# Mutating a nanobody against a PemK-like protein

The target is a PemK-like protein from Actinomycetes.

Target sequence: MSTAEPLAQGSIVWVEFDSRQEQGGRRPAVIVAGDDYLEVVNTRLIVVPVTSVDRGWPSRVEVTGGDLGQPSWAMTEQIRTVSRSRVVDRAGSVDAVTLRQIRTWVRDFLDRAIR

Starting nanobody, numbered sequentially along the chain: EVQLQASGGGLVQAGGSLRLSCAASGRTSSIRLMAWFRQAPGKEREFVTAISRNGVWTSYTDSVKGRFTISRDNAKNTVYLEMNSLKPEDTAVYYCATANSFLGSVSELEGTVDYWGQGTQVTVSS

Nothing here was measured: all structures and effects on binding are a model's predictions.

## The binding loops and their edges

Q: What happens when the nanobody's CDR3 takes Val106 to Lys?

A: The mutant is expected to be a weaker binder than the starting design, which remains the current lead. Val106 only grazes target Gly56, and with lysine no reliable pose emerges. The added charge may suit this edge poorly, though so faint a contact explains little.

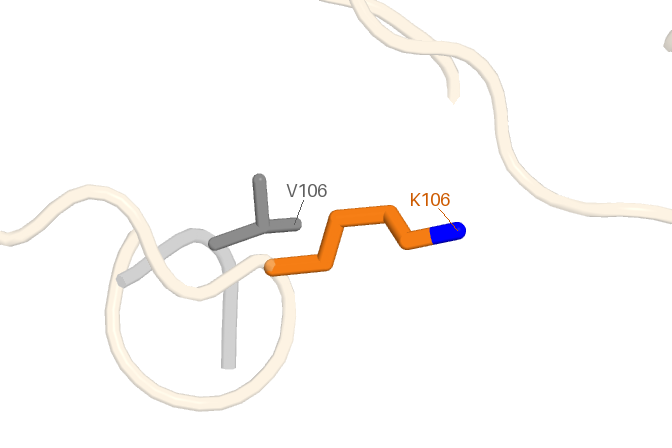
Val106 to Lys overlaid on the earlier pose, with no target residue near enough to draw; close-ups show old side chains in gray, new ones in orange and target residues in blue. Dashes in these pictures mark polar contacts in a single prediction; the text goes by what most predictions agree on, which may be fewer bonds.

Q: What about Ser29 to Phe in CDR1, with Phe102 to Pro, Leu103 to Arg and Gly104 to Pro in CDR3?

A: A weaker binder is expected, and the lead stays. In the lead, Phe102 rests against target Pro58, Ser59, Trp105 and Phe109, and Leu103 against target Trp57. The mutant cannot be placed with confidence, and no single mutation can be blamed.

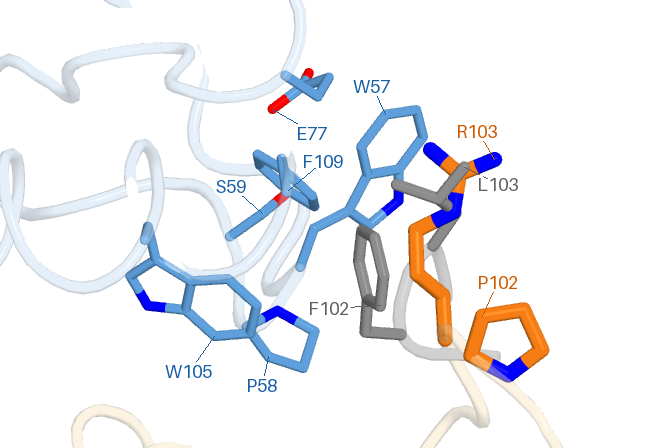
Phe102 to Pro and Leu103 to Arg, with target Trp57, Pro58, Trp105 and Phe109.

Q: How does Arg27 to Gly in CDR1 fare alongside Asn54 to Glu in CDR2?

A: This pair is expected to make a weaker binder and is dropped. Glycine removes a positive charge near target Arg115, while glutamate replaces a neutral side chain lying on target Thr104 and Trp105. Repulsion from nearby target Asp108 is conceivable, but the mutant's pose is too uncertain to tell.

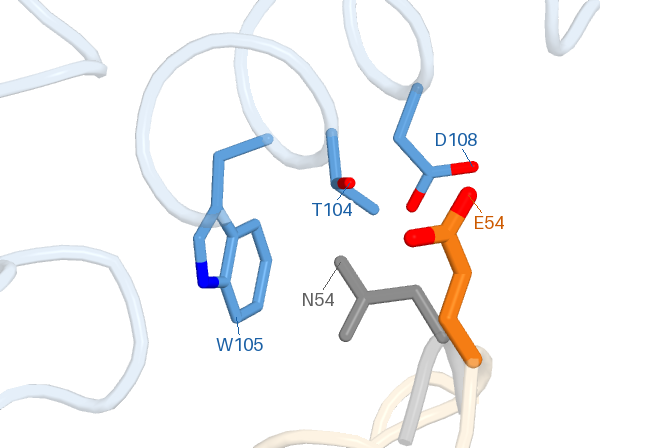
Asn54 to Glu overlaid on the earlier pose, with target Thr104, Trp105 and Asp108.

Q: What do Leu103 to Met and Gly104 to Val do in CDR3?

A: The mutant is expected to be a much stronger binder and becomes the current lead. Met103 lies on target Trp57 as leucine did, and Val104, like glycine, only brushes the target's Gly56–Pro58 loop. Nanobody Arg53 gains a salt bridge to target Asp108, while nanobody Phe102 leaves target Ser59. Valine may steady CDR3 by limiting backbone freedom, but neither mutation is tested alone.

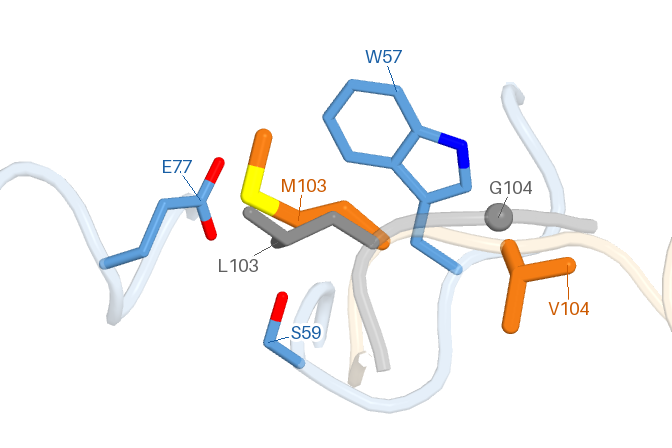
Leu103 to Met and Gly104 to Val, with target Trp57, Ser59 and Glu77.

## The target's helix and neighboring loop

Q: What follows from the nanobody mutations Leu33 to Glu, Ser52 to Phe, Asn54 to Gly and Ser105 to Phe?

A: Expect a far weaker binder; the lead is unchanged. The mutations put a charge where Leu33 meets target Pro58, alter two residues lying on target Trp105, and add bulk beside the target's Arg55–Trp57 stretch. No dependable pose results, so their effects cannot be separated.

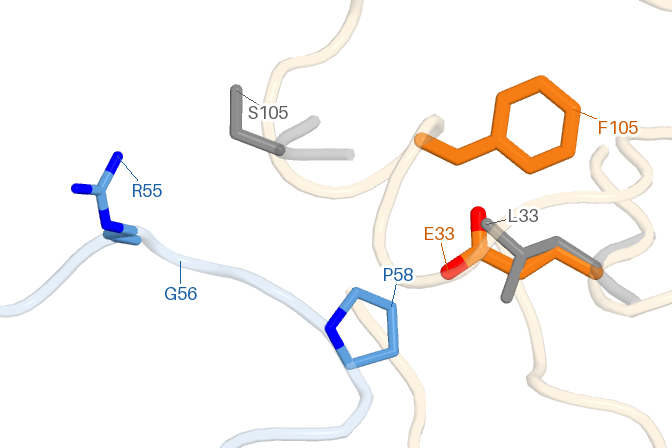
Ser105 to Phe and Leu33 to Glu overlaid on the earlier pose, with target Arg55, Gly56 and Pro58.

Q: And Asn54 to Ile, alone in CDR2?

A: It too is expected to be a much weaker binder and is discarded. Asparagine lies on target Thr104 and Trp105, whereas isoleucine reaches along the helix to touch target Trp105, Asp108, Phe109 and Arg112. Nanobody Arg53 loses its salt bridge and its packing on target Arg112. Despite its wider reach, a nonpolar side chain probably makes a poor neighbor for those charged target residues.

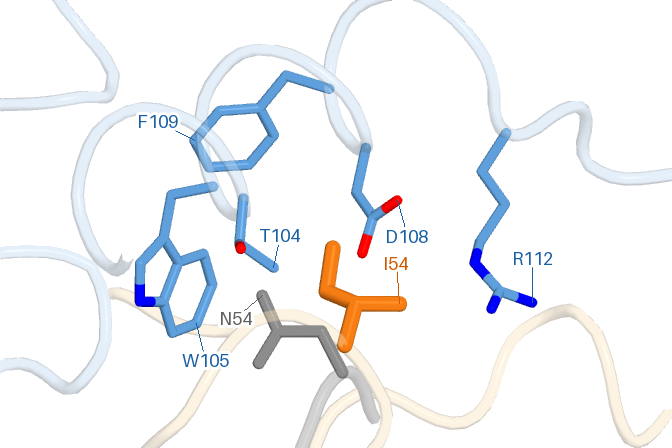
Asn54 to Ile, with target Thr104, Trp105, Asp108, Phe109 and Arg112.

Q: Suppose the nanobody takes Ser29 to Val, Trp57 to Phe, Met103 to Leu and Ser105 to His?

A: The expectation is a far weaker binder, so none is kept. In the lead, Ser29 hydrogen-bonds to the backbone of target Ile114, nanobody Trp57 covers target Pro58, and Met103 meets target Trp57. Losing a hydroxyl and shrinking a ring could both matter, but the mutant has no trustworthy pose to check.

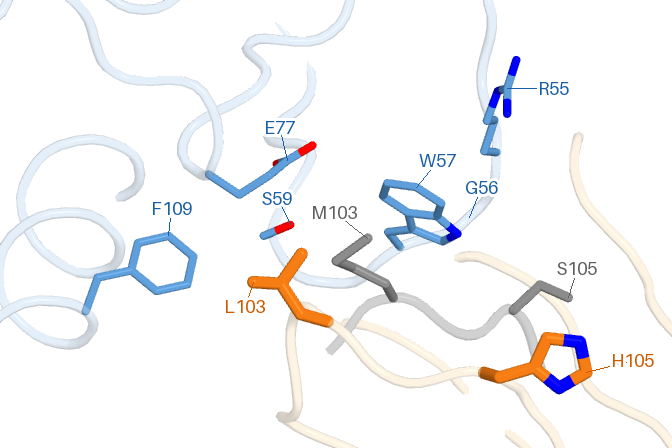
Met103 to Leu and Ser105 to His, with target Arg55, Gly56, Trp57 and Phe109.

Q: What is the effect of Ser52 to Pro in CDR2?

A: The mutant is expected to be a much weaker binder, and serine stays. Ser52 sits against target Trp105; with proline, the complex cannot be modelled confidently. The site may be cramped, and proline's ring could also distort the CDR2 backbone.

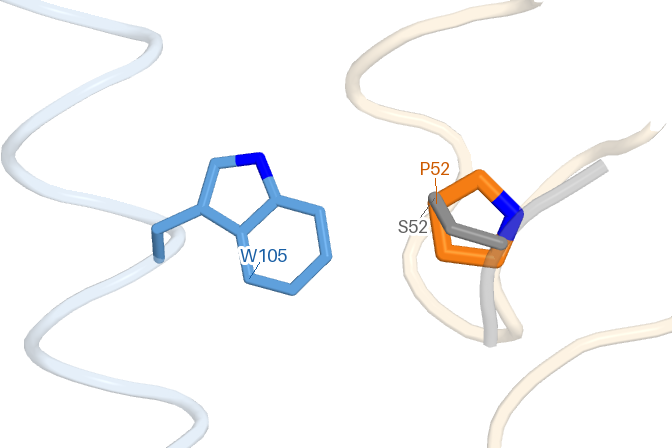
Ser52 to Pro, with target Trp105.

Q: How does Phe102 to Tyr in CDR3 compare with the current lead?

A: It is expected to be about as strong a binder and is not adopted. Either ring lies on target Trp105 and Phe109, which may explain the tolerance. Tyr102 adds a backbone-to-backbone hydrogen bond with target Ser59. Meanwhile, target Asp108 trades its salt bridge with nanobody Arg53 for a hydrogen bond with nanobody Asn54.

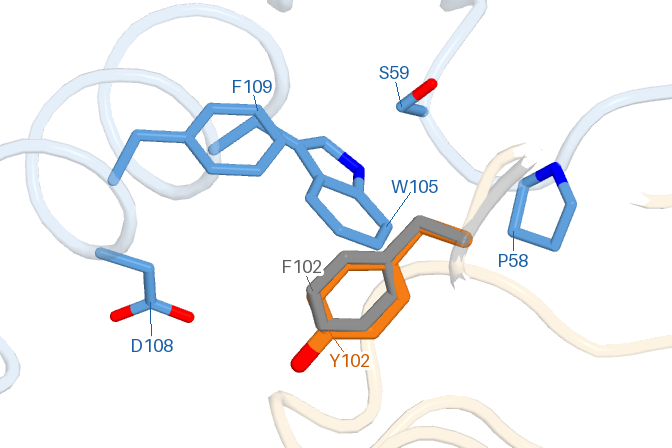
Phe102 to Tyr, with target Pro58, Ser59, Trp105, Asp108 and Phe109.

## CDR1 and its partners across the interface

Q: What comes of Arg32 to Phe and Leu33 to Lys in CDR1, plus Val104 to Ile and Ser105 to Ala in CDR3?

A: A much weaker binder is expected, leaving the lead in place. Three of the original residues only skim the target, while Leu33 sits on target Pro58. Charge at that nonpolar contact is a plausible problem, as with glutamate earlier, but both mutants carry other changes and lack a reliable pose.

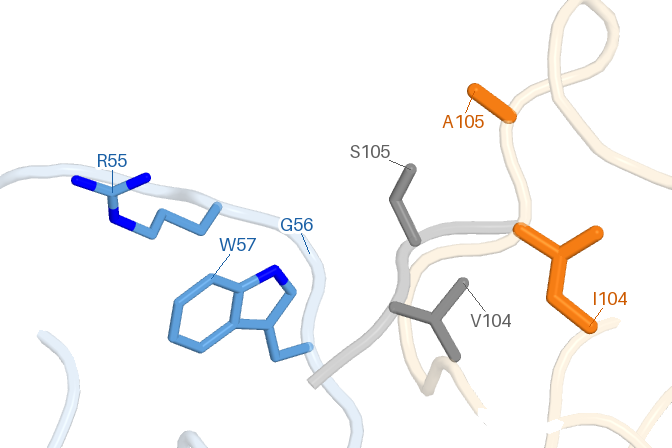
Val104 to Ile and Ser105 to Ala overlaid on the earlier pose, with target Arg55, Gly56 and Trp57.

Q: What about the nanobody mutations Ser29 to Tyr, Arg32 to Lys, Ser52 to Asp and Glu108 to Ile?

A: Together they are expected to give a far weaker binder and are set aside. Tyr29 still touches target Ile114 but loses serine's hydrogen bond, and neither Lys32 nor Ile108 holds a steady contact. Asp52 stays on target Trp105, where its charge may be unwelcome. Nanobody Asn54 leaves that ring and hydrogen-bonds to target Asp108.

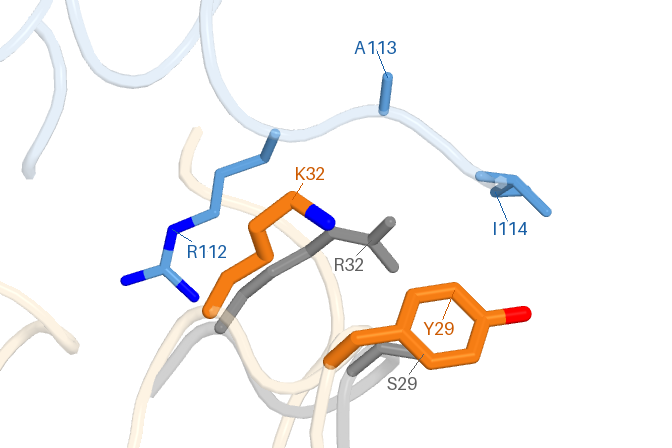
Ser29 to Tyr and Arg32 to Lys, with target Arg112, Ala113 and Ile114.

Q: What does Arg32 to Ile do by itself in CDR1?

A: This mutant is expected to be a stronger binder and takes over as the current lead. Arginine grazes target Ile114, whereas isoleucine lightly touches target Trp105. Nanobody Phe102 gains packing on target Ser59 and Glu77. A nonpolar side chain may sit better near the tryptophan and the target's arginine-bearing tail. The salt bridge from nanobody Arg53 disappears, so it seems dispensable.

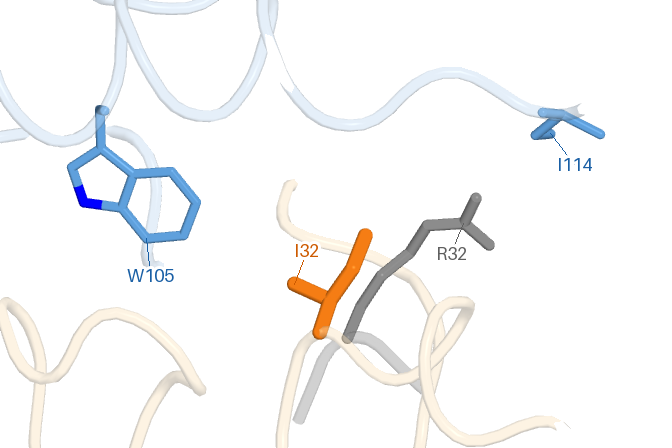
Arg32 to Ile, with target Trp105 and Ile114.

## Around the target's Trp57, Pro58 and Trp105

Q: How does the nanobody respond to Arg53 to Ser, Ser101 to Thr, Phe102 to Pro and Met103 to Phe?

A: The result is expected to be a stronger binder, and all four mutations pass into the current lead. Ser53 removes a positive charge close to target Arg112, while position 101 still makes no steady contact. Pro102 keeps the backbone hydrogen bonds that Phe102 makes with target Ser59 in the previous lead, along with packing on target Trp105 and Phe109, though it loses target Glu77.

Phe103 retains methionine's contacts with target Trp57 and Glu77 and adds target Ser59 and Phe109. Less repulsion and a broad ring bridging loop and helix could both help, but the credit cannot be divided. Pro102 also appeared in an earlier mutant expected to be weaker, so its companions seem to matter.

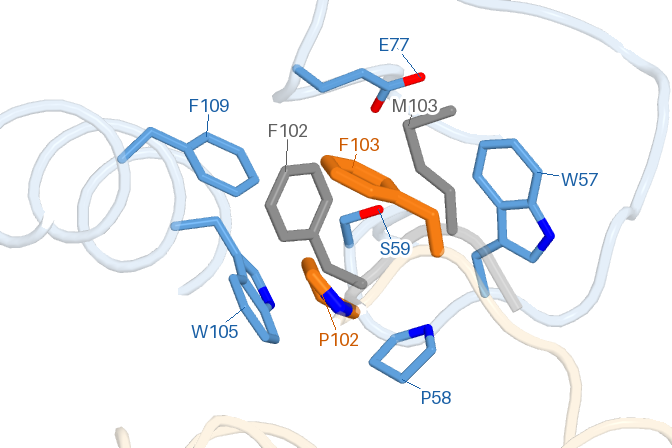
Phe102 to Pro and Met103 to Phe, with target Trp57, Ser59, Glu77, Trp105 and Phe109.

Q: What if the nanobody takes Ser29 to Asp, Val56 to Thr, Pro102 to Leu and Val104 to Ala?

A: Expect a much weaker binder; the lead stands. Asp29 loses the backbone hydrogen bond that position 29 now makes with target Arg112, and Leu102 loses those with target Ser59. Nanobody Phe103 slips off target Ser59 and Phe109, and nanobody Ile32 off target Trp105. Thr56 gains a hydrogen bond to that tryptophan, apparently too little to compensate, while Ala104 stays peripheral.

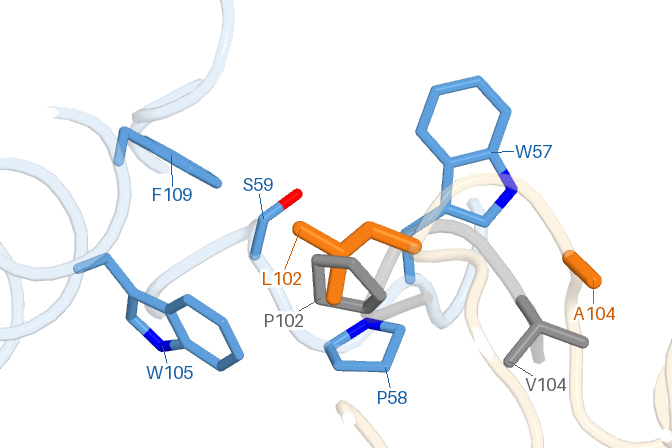
Pro102 to Leu and Val104 to Ala, with target Trp57, Pro58, Ser59, Trp105 and Phe109.

Q: What happens with Trp57 to Ile in the nanobody's CDR2?

A: A far weaker binder is expected, so tryptophan is retained. Both side chains touch target Pro58, and the contacts alone do not explain the drop. Proline rings stack well on aromatic faces, so the broad indole may provide cover that isoleucine cannot.

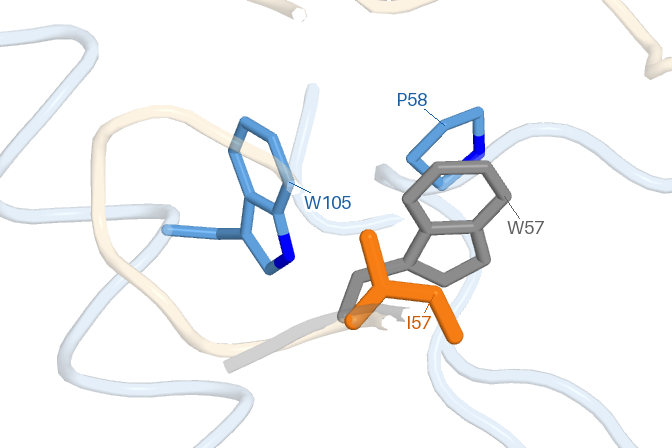
Nanobody Trp57 to Ile, with target Pro58 and Trp105.

Q: How do Ser29 to Gly and Ile32 to Val fare in CDR1?

A: The mutant is expected to be a binder of similar strength, and the lead does not change. Gly29 preserves the backbone hydrogen bond to target Arg112, which needs no side chain. Val32 still packs on target Trp105 but misses target Arg112, which Ile32 reaches in the current lead. Nanobody Pro102 loses one hydrogen bond to target Ser59, with little apparent cost.

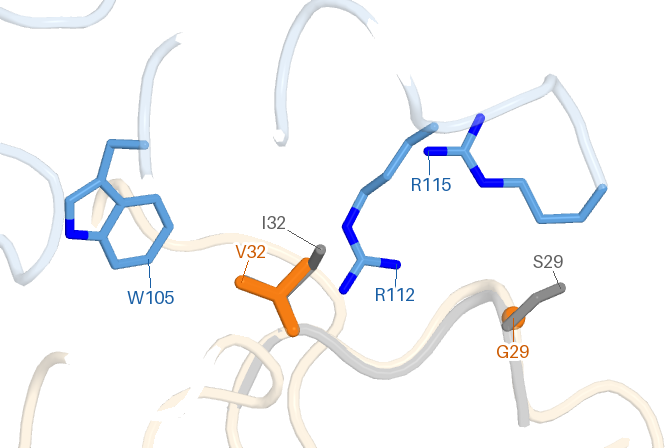
Ile32 to Val and Ser29 to Gly, with target Trp105, Arg112 and Arg115.

Q: What about Ile32 to Ala in CDR1, with Pro102 to Phe, Phe103 to Pro and Val104 to Pro in CDR3?

A: This combination is expected to be a much weaker binder and is not kept. It shortens the side chain on target Trp105 and Arg112 and removes the ring spanning target Trp57 and Phe109. Consecutive prolines might also reshape CDR3, but without a credible pose the cause remains open.

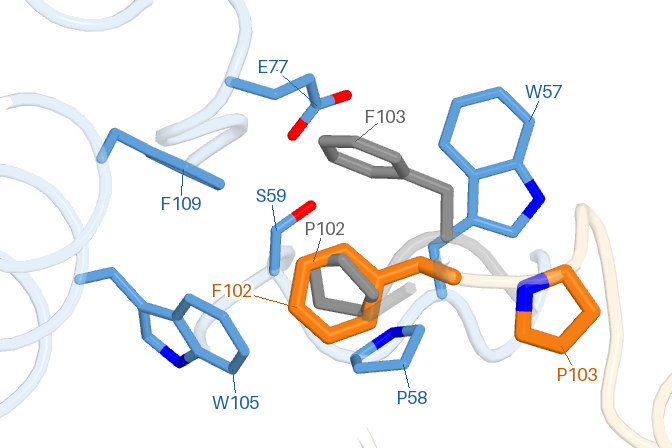
Pro102 to Phe and Phe103 to Pro, with target Trp57, Ser59, Trp105 and Phe109.

Q: What does Ser52 to Leu do in CDR2?

A: It is expected to yield a far weaker binder, and serine remains. Ser52 fits against target Trp105, whereas the leucine mutant finds no convincing pose. Every replacement tried here is larger than serine and fares poorly, alone or in combination, which suggests that space is tight.

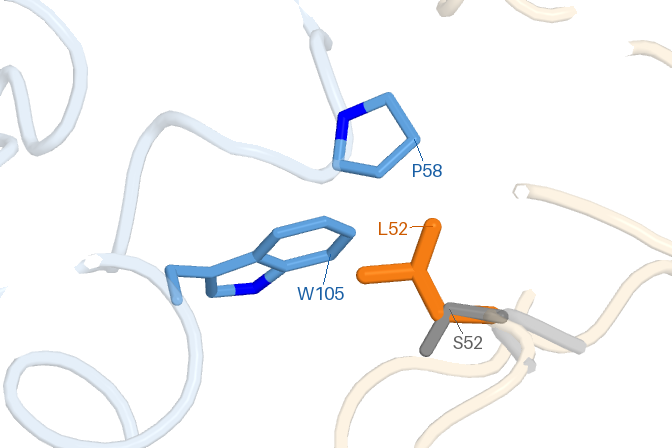
Ser52 to Leu overlaid on the earlier pose, with target Pro58 and Trp105.

## The whole interface

The best design overall is the current lead, which carries Arg32 to Ile, Arg53 to Ser, Ser101 to Thr, Phe102 to Pro, Leu103 to Phe and Gly104 to Val. It is expected to be a much stronger binder than the starting nanobody, and its interface is predicted with confidence.

Its sequence: EVQLQASGGGLVQAGGSLRLSCAASGRTSSIILMAWFRQAPGKEREFVTAISSNGVWTSYTDSVKGRFTISRDNAKNTVYLEMNSLKPEDTAVYYCATANTPFVSVSELEGTVDYWGQGTQVTVSS

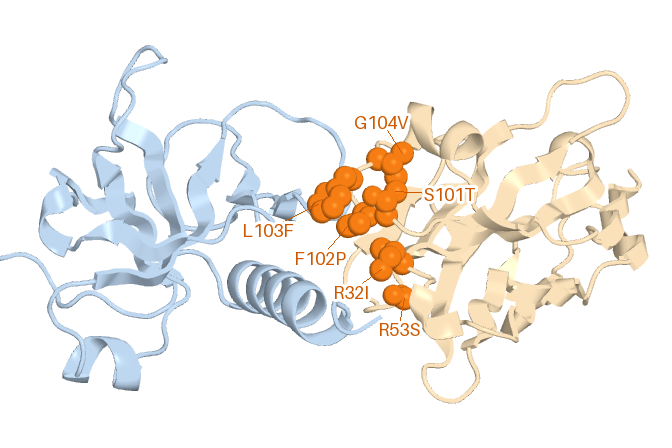
The final complex, with the target in pale blue, the nanobody in pale orange and side chains that differ from the start as orange spheres.

The predictions favor a binder that covers both the target's Trp105 helix and its Trp57–Ser59 loop. Around target Trp105, they favor a branched nonpolar residue at nanobody position 32, a small serine at 52 and a polar asparagine at 54 that can hydrogen-bond to target Asp108. Nanobody Val56 completes this patch, and the CDR1 backbone at 29 and 31 bonds to target Arg112.

On the loop side, the favored design covers target Pro58 with nanobody Leu33 and Trp57. Its CDR3 has proline at 102, bonding through the backbone to target Ser59, an aromatic ring at 103 between target Trp57 and Phe109, and valine at 104, though these were adopted only in combinations.

The clearest changes to avoid in the nanobody, according to the predictions, are enlarging Ser52, making Asn54 nonpolar, replacing Trp57 with an aliphatic residue and putting lysine at 106. More tentatively, they disfavor charge at position 33 and arginine at 32 or 53, near the target's own arginines.